Designing a nanobody against a DUF7344 protein from Halorussus

This site on the DUF7344 domain-containing protein from Halorussus mixes nonpolar and charged chemistry. Its helices present leucines and isoleucines alongside serines, arginines and a lysine, while the stretch near the N-terminus is acidic. A binder has to cover nonpolar surface without stripping water from charged groups and leaving them unpaired.

The target sequence, which may be one domain of the protein: MNDEPGQIDRILKVLRNKERRKIVEYFADSDTDTASMEVLAAQLARLAVEADGTVEASTDATRTQLHHVHLPKLEEFGIVEYDSRTGDVRYHSDDRVESIVASLADP

The starting nanobody (VHH): QWQLVESGGGLVQAGGSLRLSCTASGFTRIIFFTGWYRQTAGNEREWVAFILNNGSTLYADSVKGRFTISRDNAKNTVYLQMNSLKPEDTAVYYCAAIIVPEGGDDDDIKTYWGQGTPVTVSS

Co-folded model of the target and the binder:
């Protein structure tokens, strides 16, 4: 069970970034708690094209941001485990995290 | 300028109930979470409950089953119904409006606080 005092504030801080929210959505909507970083990058790049109608981010650019920024931040807060050597990502589901993400995705 | 005004605090015996209210004024069209924190002397504010913009509610484990958060959008008011109160619930209760900025560059969450309403639960 998570540490109640202060944990909600940490969750809010991590989830302020929209790309990190999309990672949580991917796992919340799937039947698995694991994915490769490459699969996540492809999915995020596809969602960006669908939302904007532009090719703002290639899969390579998205993979770079996941590796250097987003997966380390999510791991720091205990939402994922990221093995940078293999590219494997394991998600740790949390009802509060998923409720907050769902609320922000469809205001 | 936004303003959050709490009311409903007071002295109550253990096992009793209170209903706190938080009325917002000066709001523009902003997406945010609304909720309650509480604070005892010498400690940091402790989260109690949120009501999210889609109507979902979240509760700290220490209050689940005893406290209920709700919202009346016509009055711009959020309520905290506190039942089965314990001496450990004694604190100053603060309403908070929490804004999650769009974009990815700012690490800070912006919080607007009410003045606080004291609750004392006697044994």
């Amino acid at each position: 069970m998570n540490d109640e005092p202060g944990q909600i504030d940490r969750i809010l801080k991590v989830l302020r970034n929209k790309e990190r929210r999309k990672i949580v959505e991917y796992f919340a909507d799937s039947d698995t708690d694991t994915a490769s970083m490459e699969v996540l990058a492809a999915q995020l790049a596809r969602l960006a094209v669908e939302a904007d109608g532009t090719v703002e981010a290639s899969t390579d650019a998205t993979r770079t941001q996941l590796h250097h920024v987003h997966l380390p931040k999510l791991e720091e807060f205990g939402i994922v485990e990221y093995d940078s050597r293999t590219g494997d990502v394991r998600y740790h589901s949390d009802d509060r995290v998923e409720s907050i993400v769902a609320s922000l995705a469809d205001p | 300028q936004w303003q959050l005004v709490e009311s409903g605090g007071g002295l109550v015996q253990a096992g009793g109930s209170l209903r706190l209210s938080c009325t917002a004024s000066g709001f523009t069209r902003i997406i945010f979470f609304t909720g309650w924190y509480r604070q005892t002397a010498g400690n940091e504010r402790e989260w109690v409950a949120f009501i999210l913009n889609n109507g979902s509610t979240l509760y700290a484990d220490s209050v689940k089953g005893r406290f209920t958060i709700s919202r009346d959008n016509a009055k711009n008011t959020v309520y905290l119904q506190m039942n089965s109160l314990k001496p450990e619930d004694t604190a100053v209760y603060y309403c908070a409006a929490i804004i999650v900025p769009e974009g990815g560059d700012d690490d800070d969450i912006k919080t607007y606080w009410g003045q606080g309403t004291p609750v004392t639960v006697s044994s």

The structures and affinity changes described here are computed predictions, with no measurements behind them. Numbering runs sequentially along each chain and follows no antibody scheme. Each mutant is made from and compared with the parent sequence, the best design up to that point.

Mutant 1. Phe33Met, in CDR1, is expected to leave affinity about the same. The phenylalanine lies against target Leu12, Ile100 and Leu104, whereas methionine reaches only Leu12, and binder Phe50 also loses touch with that leucine. The ring's wider coverage apparently brings little net benefit in this setting. The parent sequence keeps Phe33.

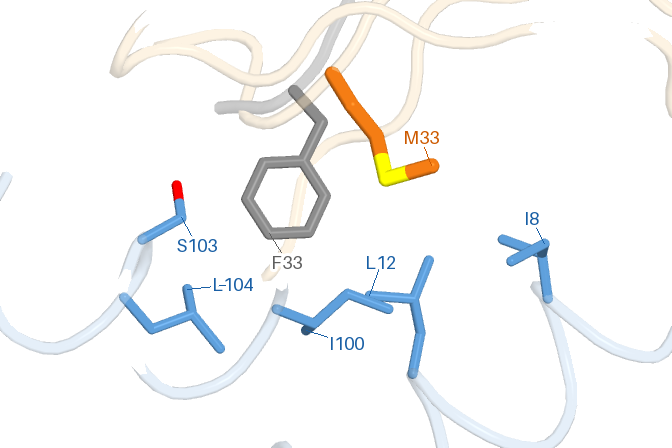
Phe33Met beside target Leu12, Ile100 and Leu104, with the old side chain in gray, the new one in orange and target residues in blue. Throughout, dashed lines are the polar contacts of just the one model drawn; only those that persist from model to model count as bonds in the text.

Mutant 2. Leu52Ile, in CDR2, is expected to reduce affinity sharply. Leucine rests on target Ser99 and Ser103, but the mutant cannot be placed reliably on the target, so its contacts are unknown. Isoleucine has the same mass with its branch closer to the backbone, which suggests that shape matters here as well as nonpolar character. Leu52 stays.

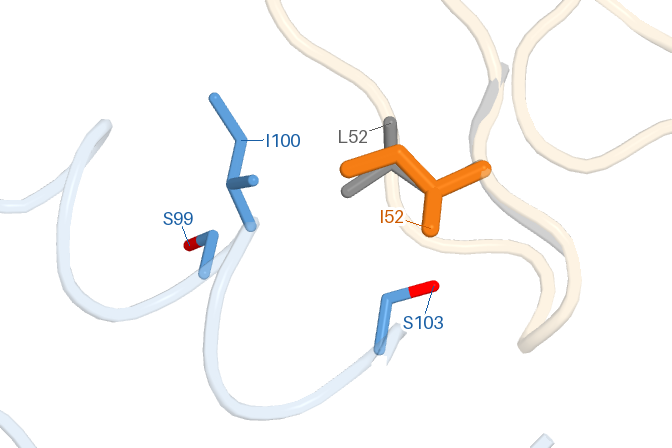
Leu52Ile with target Ser99, Ile100 and Ser103, the mutant laid onto the earlier design's pose.

Mutant 3. With Pro101Ala, in CDR3, affinity is expected to be greatly enhanced. Neither residue makes lasting contact with the target, but their neighbours now engage target Lys18: binder Glu102 forms a salt bridge, and the backbones of Gly103 and Gly104 form hydrogen bonds. Proline's ring restricts the backbone, so removing it plausibly lets the loop take a shape that reaches the lysine. This mutant becomes the parent sequence.

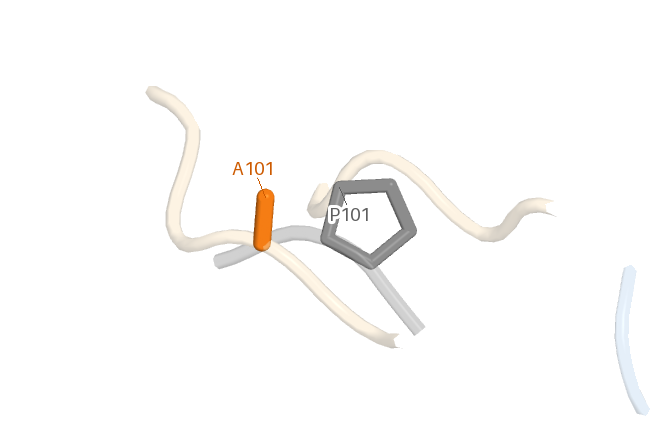
Pro101Ala, with the old binder laid onto the new pose and no target residue near enough to draw.

Mutant 4. A large reduction in affinity is expected from Leu58Trp, in CDR2. Leucine sits against target Arg96 and Ile100; tryptophan keeps Arg96 but trades Ile100 for Ser99. Binder Trp47 and the Tyr59 backbone lose their hold on Arg96, and binder Asp61 loses a backbone hydrogen bond to target Asp3. The bulky indole seems to unsettle its surroundings, at a cost that new packing by binder Leu52 and Ile98 does not repay. Leu58 is retained.

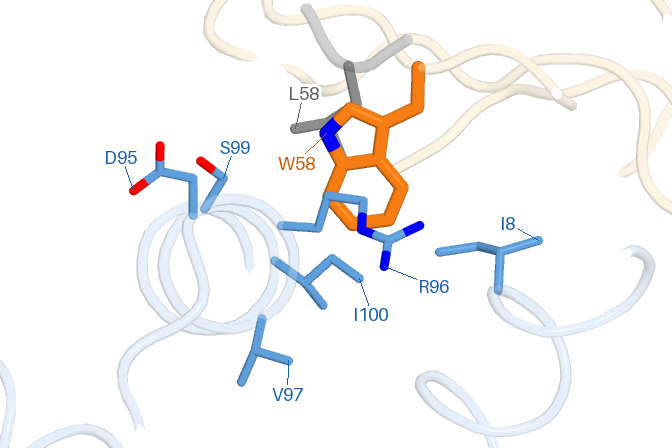
Leu58Trp among target Ile8, Arg96, Ser99 and Ile100.

Mutant 5. Tyr59Phe, in CDR2, is expected to make little difference to affinity. Both residues hydrogen-bond to target Arg96 through the backbone, which probably explains why the side-chain hydroxyl is dispensable. The parent sequence is unchanged.

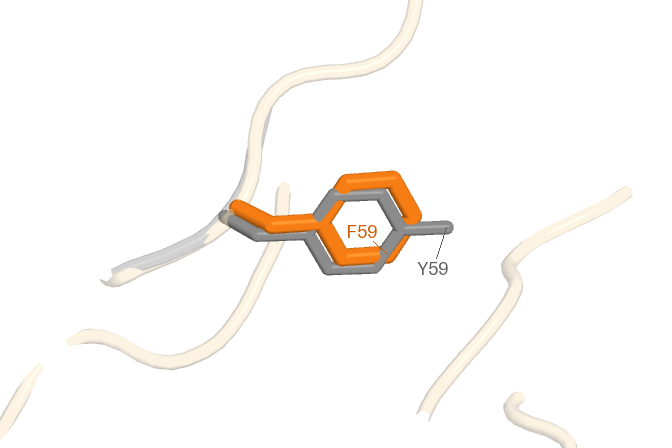
Tyr59Phe, with no target residue close enough to be drawn.

Mutant 6. Leu58Arg is expected to reduce affinity severely. The mutant has no dependable binding pose to compare with leucine's packing on target Arg96 and Ile100. A positive charge beside Arg96 is likely to be unfavorable, and the arginine and tryptophan results together point to a preference for a moderately sized nonpolar side chain. Leucine remains.

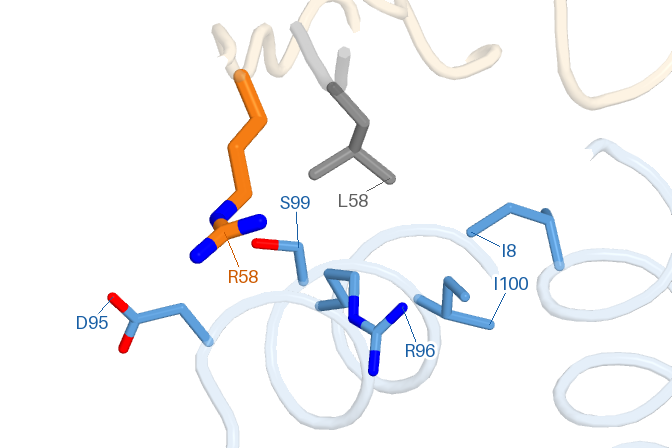
Leu58Arg with target Asp95, Arg96, Ser99 and Ile100.

Mutant 7. In CDR3, Asp107Thr is expected to reduce affinity. The aspartate forms salt bridges with target Lys18 and Arg21 while its backbone hydrogen-bonds to Arg16; threonine merely grazes Arg16. Binder Gly104 also loses its bond to Lys18, and binder Asp106 its packing on Arg16. A neutral hydroxyl cannot pair with these positive charges as a carboxylate does, and the loop appears to loosen as a result. Asp107 is kept.

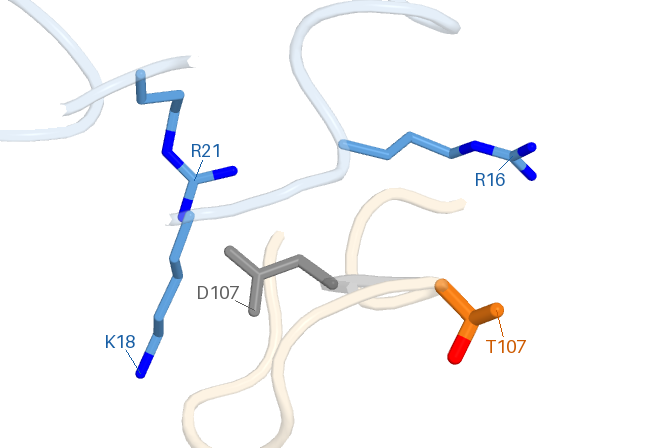
Asp107Thr with target Arg16, Lys18 and Arg21.

Mutant 8. Reduced affinity is the prediction for Gly104Glu, in CDR3. Glycine's backbone hydrogen bond to target Lys18 disappears, and glutamate finds no stable partner. Salt bridges from binder Glu102 to target Lys18 and from binder Asp61 to target Arg96 also go. An acid near a lysine looks attractive, but another negative charge in this already acidic loop may disturb its shape. The replacement is not carried forward.

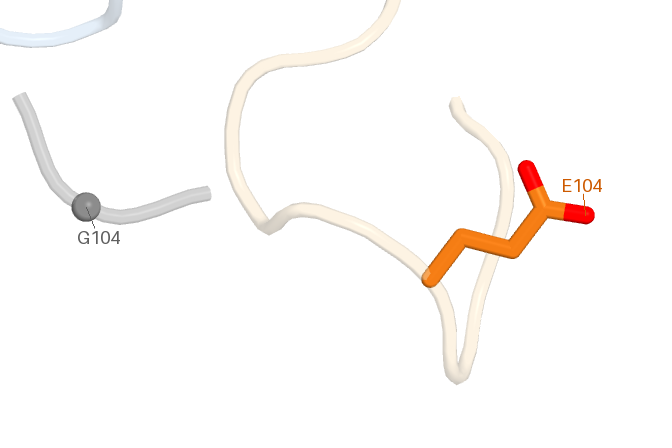
Gly104Glu, with the old binder laid onto the new pose and no target residue within drawing distance.

Mutant 9. Ile109Val, in CDR3, is expected to reduce affinity substantially. Both side chains touch target Arg16, so that contact does not explain the result. Elsewhere, binder Val100 leaves target Leu104, and binder Glu102 and Gly103 release target Lys18, although binder Phe33 gains contact with target Ser103. Isoleucine's extra carbon may help seat the whole loop, and the parent sequence keeps Ile109.

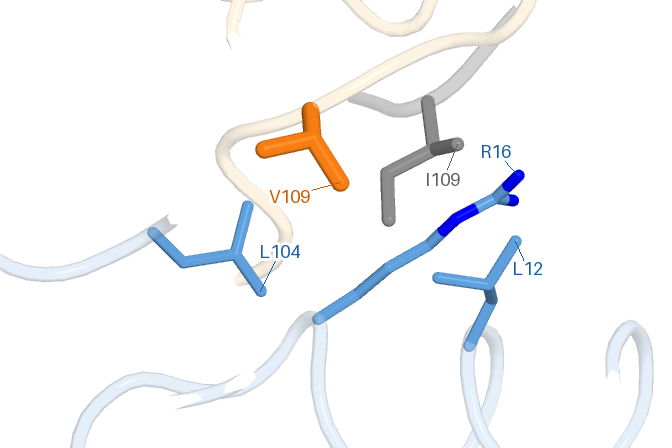
Ile109Val near target Leu12, Arg16 and Leu104.

Mutant 10. Phe33Met, now made in the parent sequence carrying Ala101, is expected to enhance affinity. As before, methionine keeps target Leu12 and gives up Ile100 and Leu104, while binder Phe50 loses Leu12. This time, however, binder Phe32 leaves target Pro107 and gains Ile100 and Ser103, and binder Glu46 meets target Pro5. The flexible methionine may let the neighbouring ring settle against the helix once CDR3 is engaged. A replacement's value can thus depend on the rest of the binder. This mutant becomes the parent sequence.

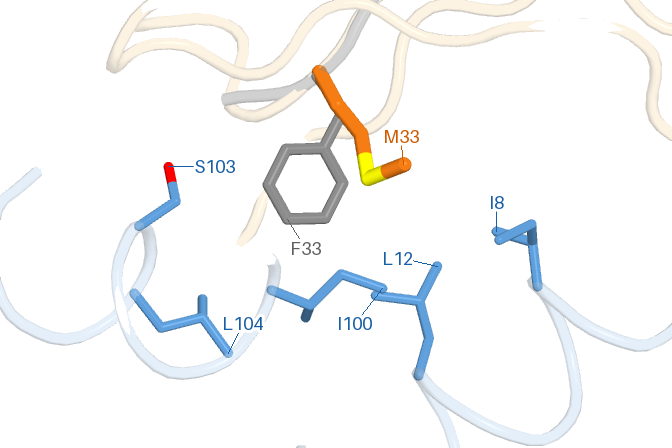
Phe33Met in the Ala101 background, with target Leu12, Ile100, Ser103 and Leu104.

Mutant 11. No appreciable change in affinity is expected from Ala101Glu. Like alanine, glutamate has no persistent contact with the target. That such different side chains fare alike suggests the earlier gain comes from removing proline, with nothing special required of alanine. Ala101 stays.

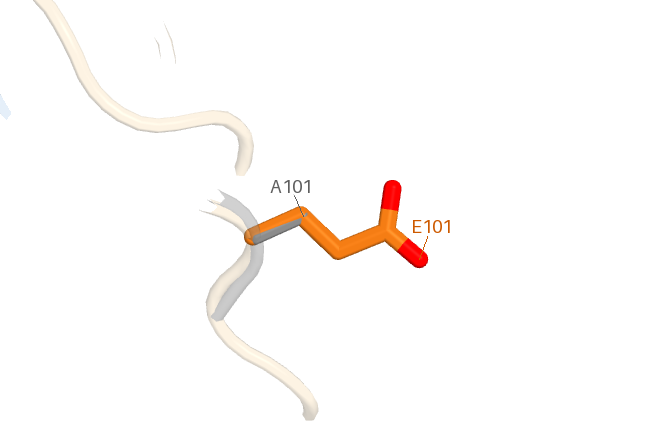
Ala101Glu, with no target residue near enough to show.

Mutant 12. Asp106Ala, in CDR3, is expected to reduce affinity greatly. Aspartate lies against target Arg16 and Asn17 and hydrogen-bonds to the latter, whereas alanine holds neither. Binder Asp107 loses its salt bridge to target Lys18, and binder Trp47 its hydrogen bonds to the backbone of target Glu4 and Pro5. The aspartate seems to act as an anchor on which other contacts depend, and it is retained.

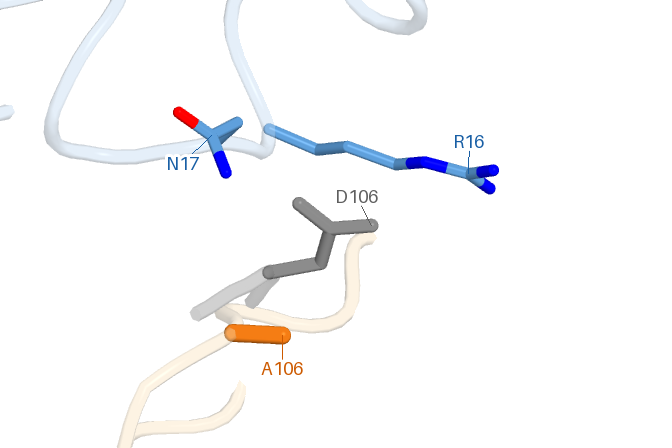
Asp106Ala beside target Arg16 and Asn17.

Mutant 13. The charge reversal Asp108Lys, in CDR3, leaves predicted affinity essentially level. Neither side chain settles on a target residue. The loop's acids therefore seem to matter through specific pairings more than through their total charge. The parent sequence keeps Asp108.

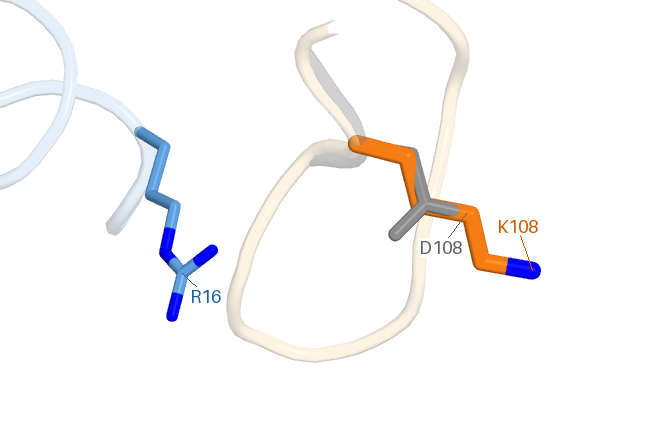
Asp108Lys shown with target Arg16.

Mutant 14. With Gly104Leu, affinity is expected to hold roughly steady. Leucine preserves the backbone hydrogen bond to target Lys18, although binder Tyr37 loses its packing against target Asp9. Glycine is evidently not essential in this parent sequence, so glutamate's earlier penalty more likely reflects charge than size. Gly104 remains.

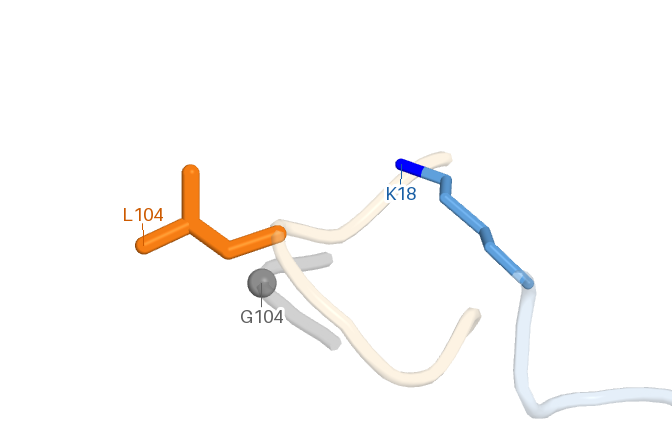
Gly104Leu next to target Lys18.

Mutant 15. Asp106Ser is expected to cause a steep reduction in affinity. Serine still touches target Arg16 but loses both the packing and the hydrogen bond with Asn17. Binder Glu46 and Trp47 also lose contacts with target Pro5, as does binder Asp61 with target Asp3. Read alongside the alanine mutant, this suggests that engaging Asn17 is the important job, and that a short hydroxyl side chain cannot do it. Asp106 stays.

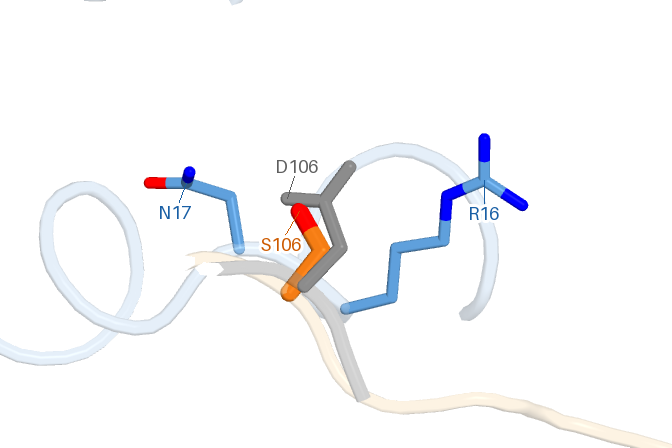
Asp106Ser with target Arg16 and Asn17.

Mutant 16. Leu52Phe is expected to reduce affinity by a wide margin. The ring touches the same target residues as leucine now does, Ser99, Ile100 and Ser103, and binder Asn54 and Leu58 even gain contacts with those serines. However, binder Met33 loses target Leu12, Tyr37 loses packing on target Asp9, and Trp47 loses its bond to the target Glu4 backbone. The larger side chain may prop the surfaces apart. As with isoleucine, shape appears decisive, and Leu52 is kept.

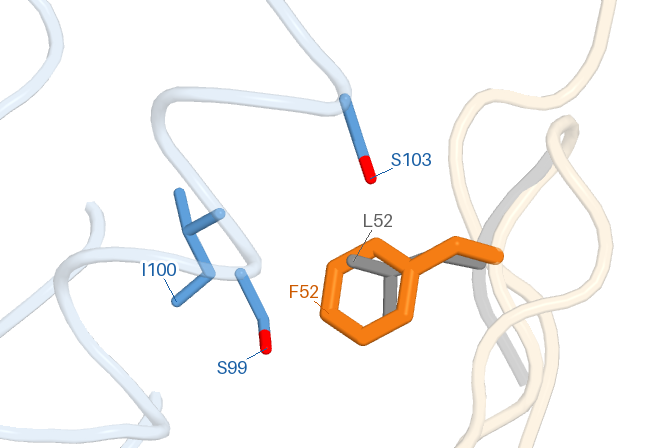
Leu52Phe against target Ser99, Ile100 and Ser103.

Mutant 17. For Phe32His, in CDR1, the expectation is reduced affinity. Phenylalanine covers target Ile100, Ser103 and Leu104; histidine gives up Ile100 and adds a backbone hydrogen bond to Ser103. The nanobody shifts, bringing its Ile30 onto target Pro107 and moving its Met33 from target Leu12 to Ile100 and Ser103, while its Glu46 and Trp47 lose contacts near the target's N-terminus. The smaller, more polar ring probably suits this nonpolar patch less well. Phe32 is retained.

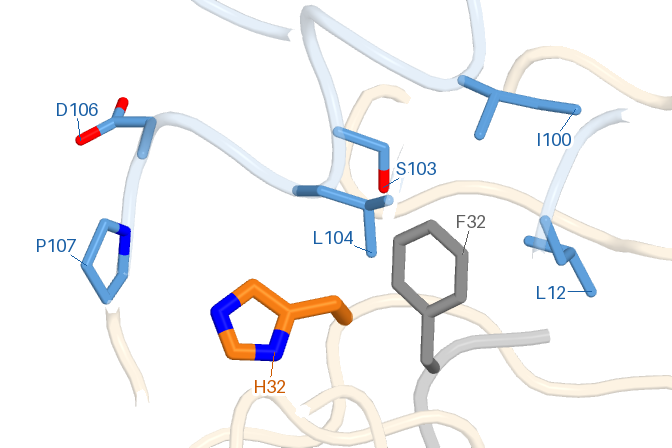
Phe32His with target Ile100, Ser103, Leu104 and Pro107.

Mutant 18. Ile109Thr is expected to reduce affinity strongly. In this parent sequence isoleucine touches target Leu12 and Arg16, and threonine keeps only Arg16. Binder Asp108 gains a salt bridge to that arginine, but binder Tyr37, Trp47 and Asn53 lose contacts with target Asp9, Pro5 and Ser103, respectively. Threonine and valine are both shorter than isoleucine, so lost nonpolar reach is a plausible common cause. The parent sequence stands.

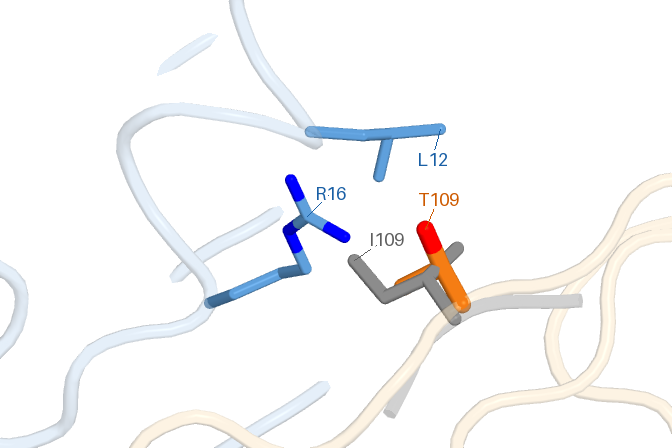
Ile109Thr beside target Leu12 and Arg16.

The best design of the series is mutant 10, which carries Pro101Ala and Phe33Met and is expected to have much higher affinity than the starting nanobody.

Its sequence: QWQLVESGGGLVQAGGSLRLSCTASGFTRIIFMTGWYRQTAGNEREWVAFILNNGSTLYADSVKGRFTISRDNAKNTVYLQMNSLKPEDTAVYYCAAIIVAEGGDDDDIKTYWGQGTPVTVSS

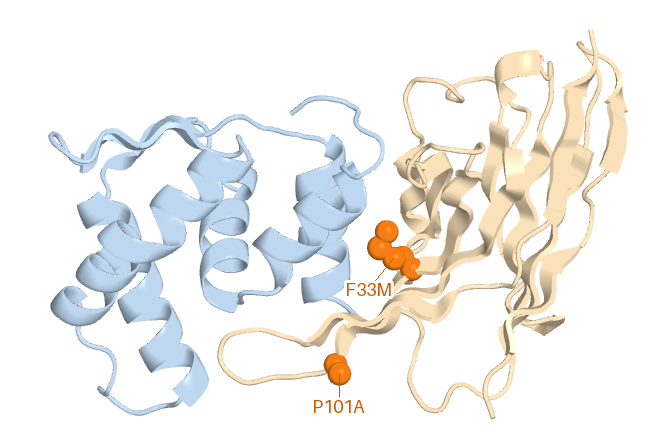
The whole final complex, with the target in pale blue, the binder in pale orange and the side chains from Phe33Met and Pro101Ala as orange spheres.

Against this target, the predictions favor closely fitted nonpolar side chains over the helices. On the binder, that means leucine at 52 against target Ser99, Ile100 and Ser103, leucine at 58 against Arg96 and Ile100, and isoleucine at 109 against Leu12 and Arg16. Phenylalanine is preferred to histidine at 32, and methionine at 33 helps once proline is gone from 101. In the modelled complex, framework Tyr37, Trp47 and Asp61 also hold the target's N-terminal stretch and Arg96, though no mutant tests them directly.

For the basic patch, the predictions favor a CDR3 that can offer its backbone and Glu102 to target Lys18, with binder Asp106 bonded to target Asn17 and binder Asp107 paired with target Lys18 and Arg21. They allow some freedom where a residue makes only backbone contact or none, as at binder positions 59 and 108. They disfavor proline at 101, glutamate at 104, loss of either aspartate at 106 or 107, a shorter side chain at 109, a different branch point or a ring at 52, and added bulk or positive charge at 58.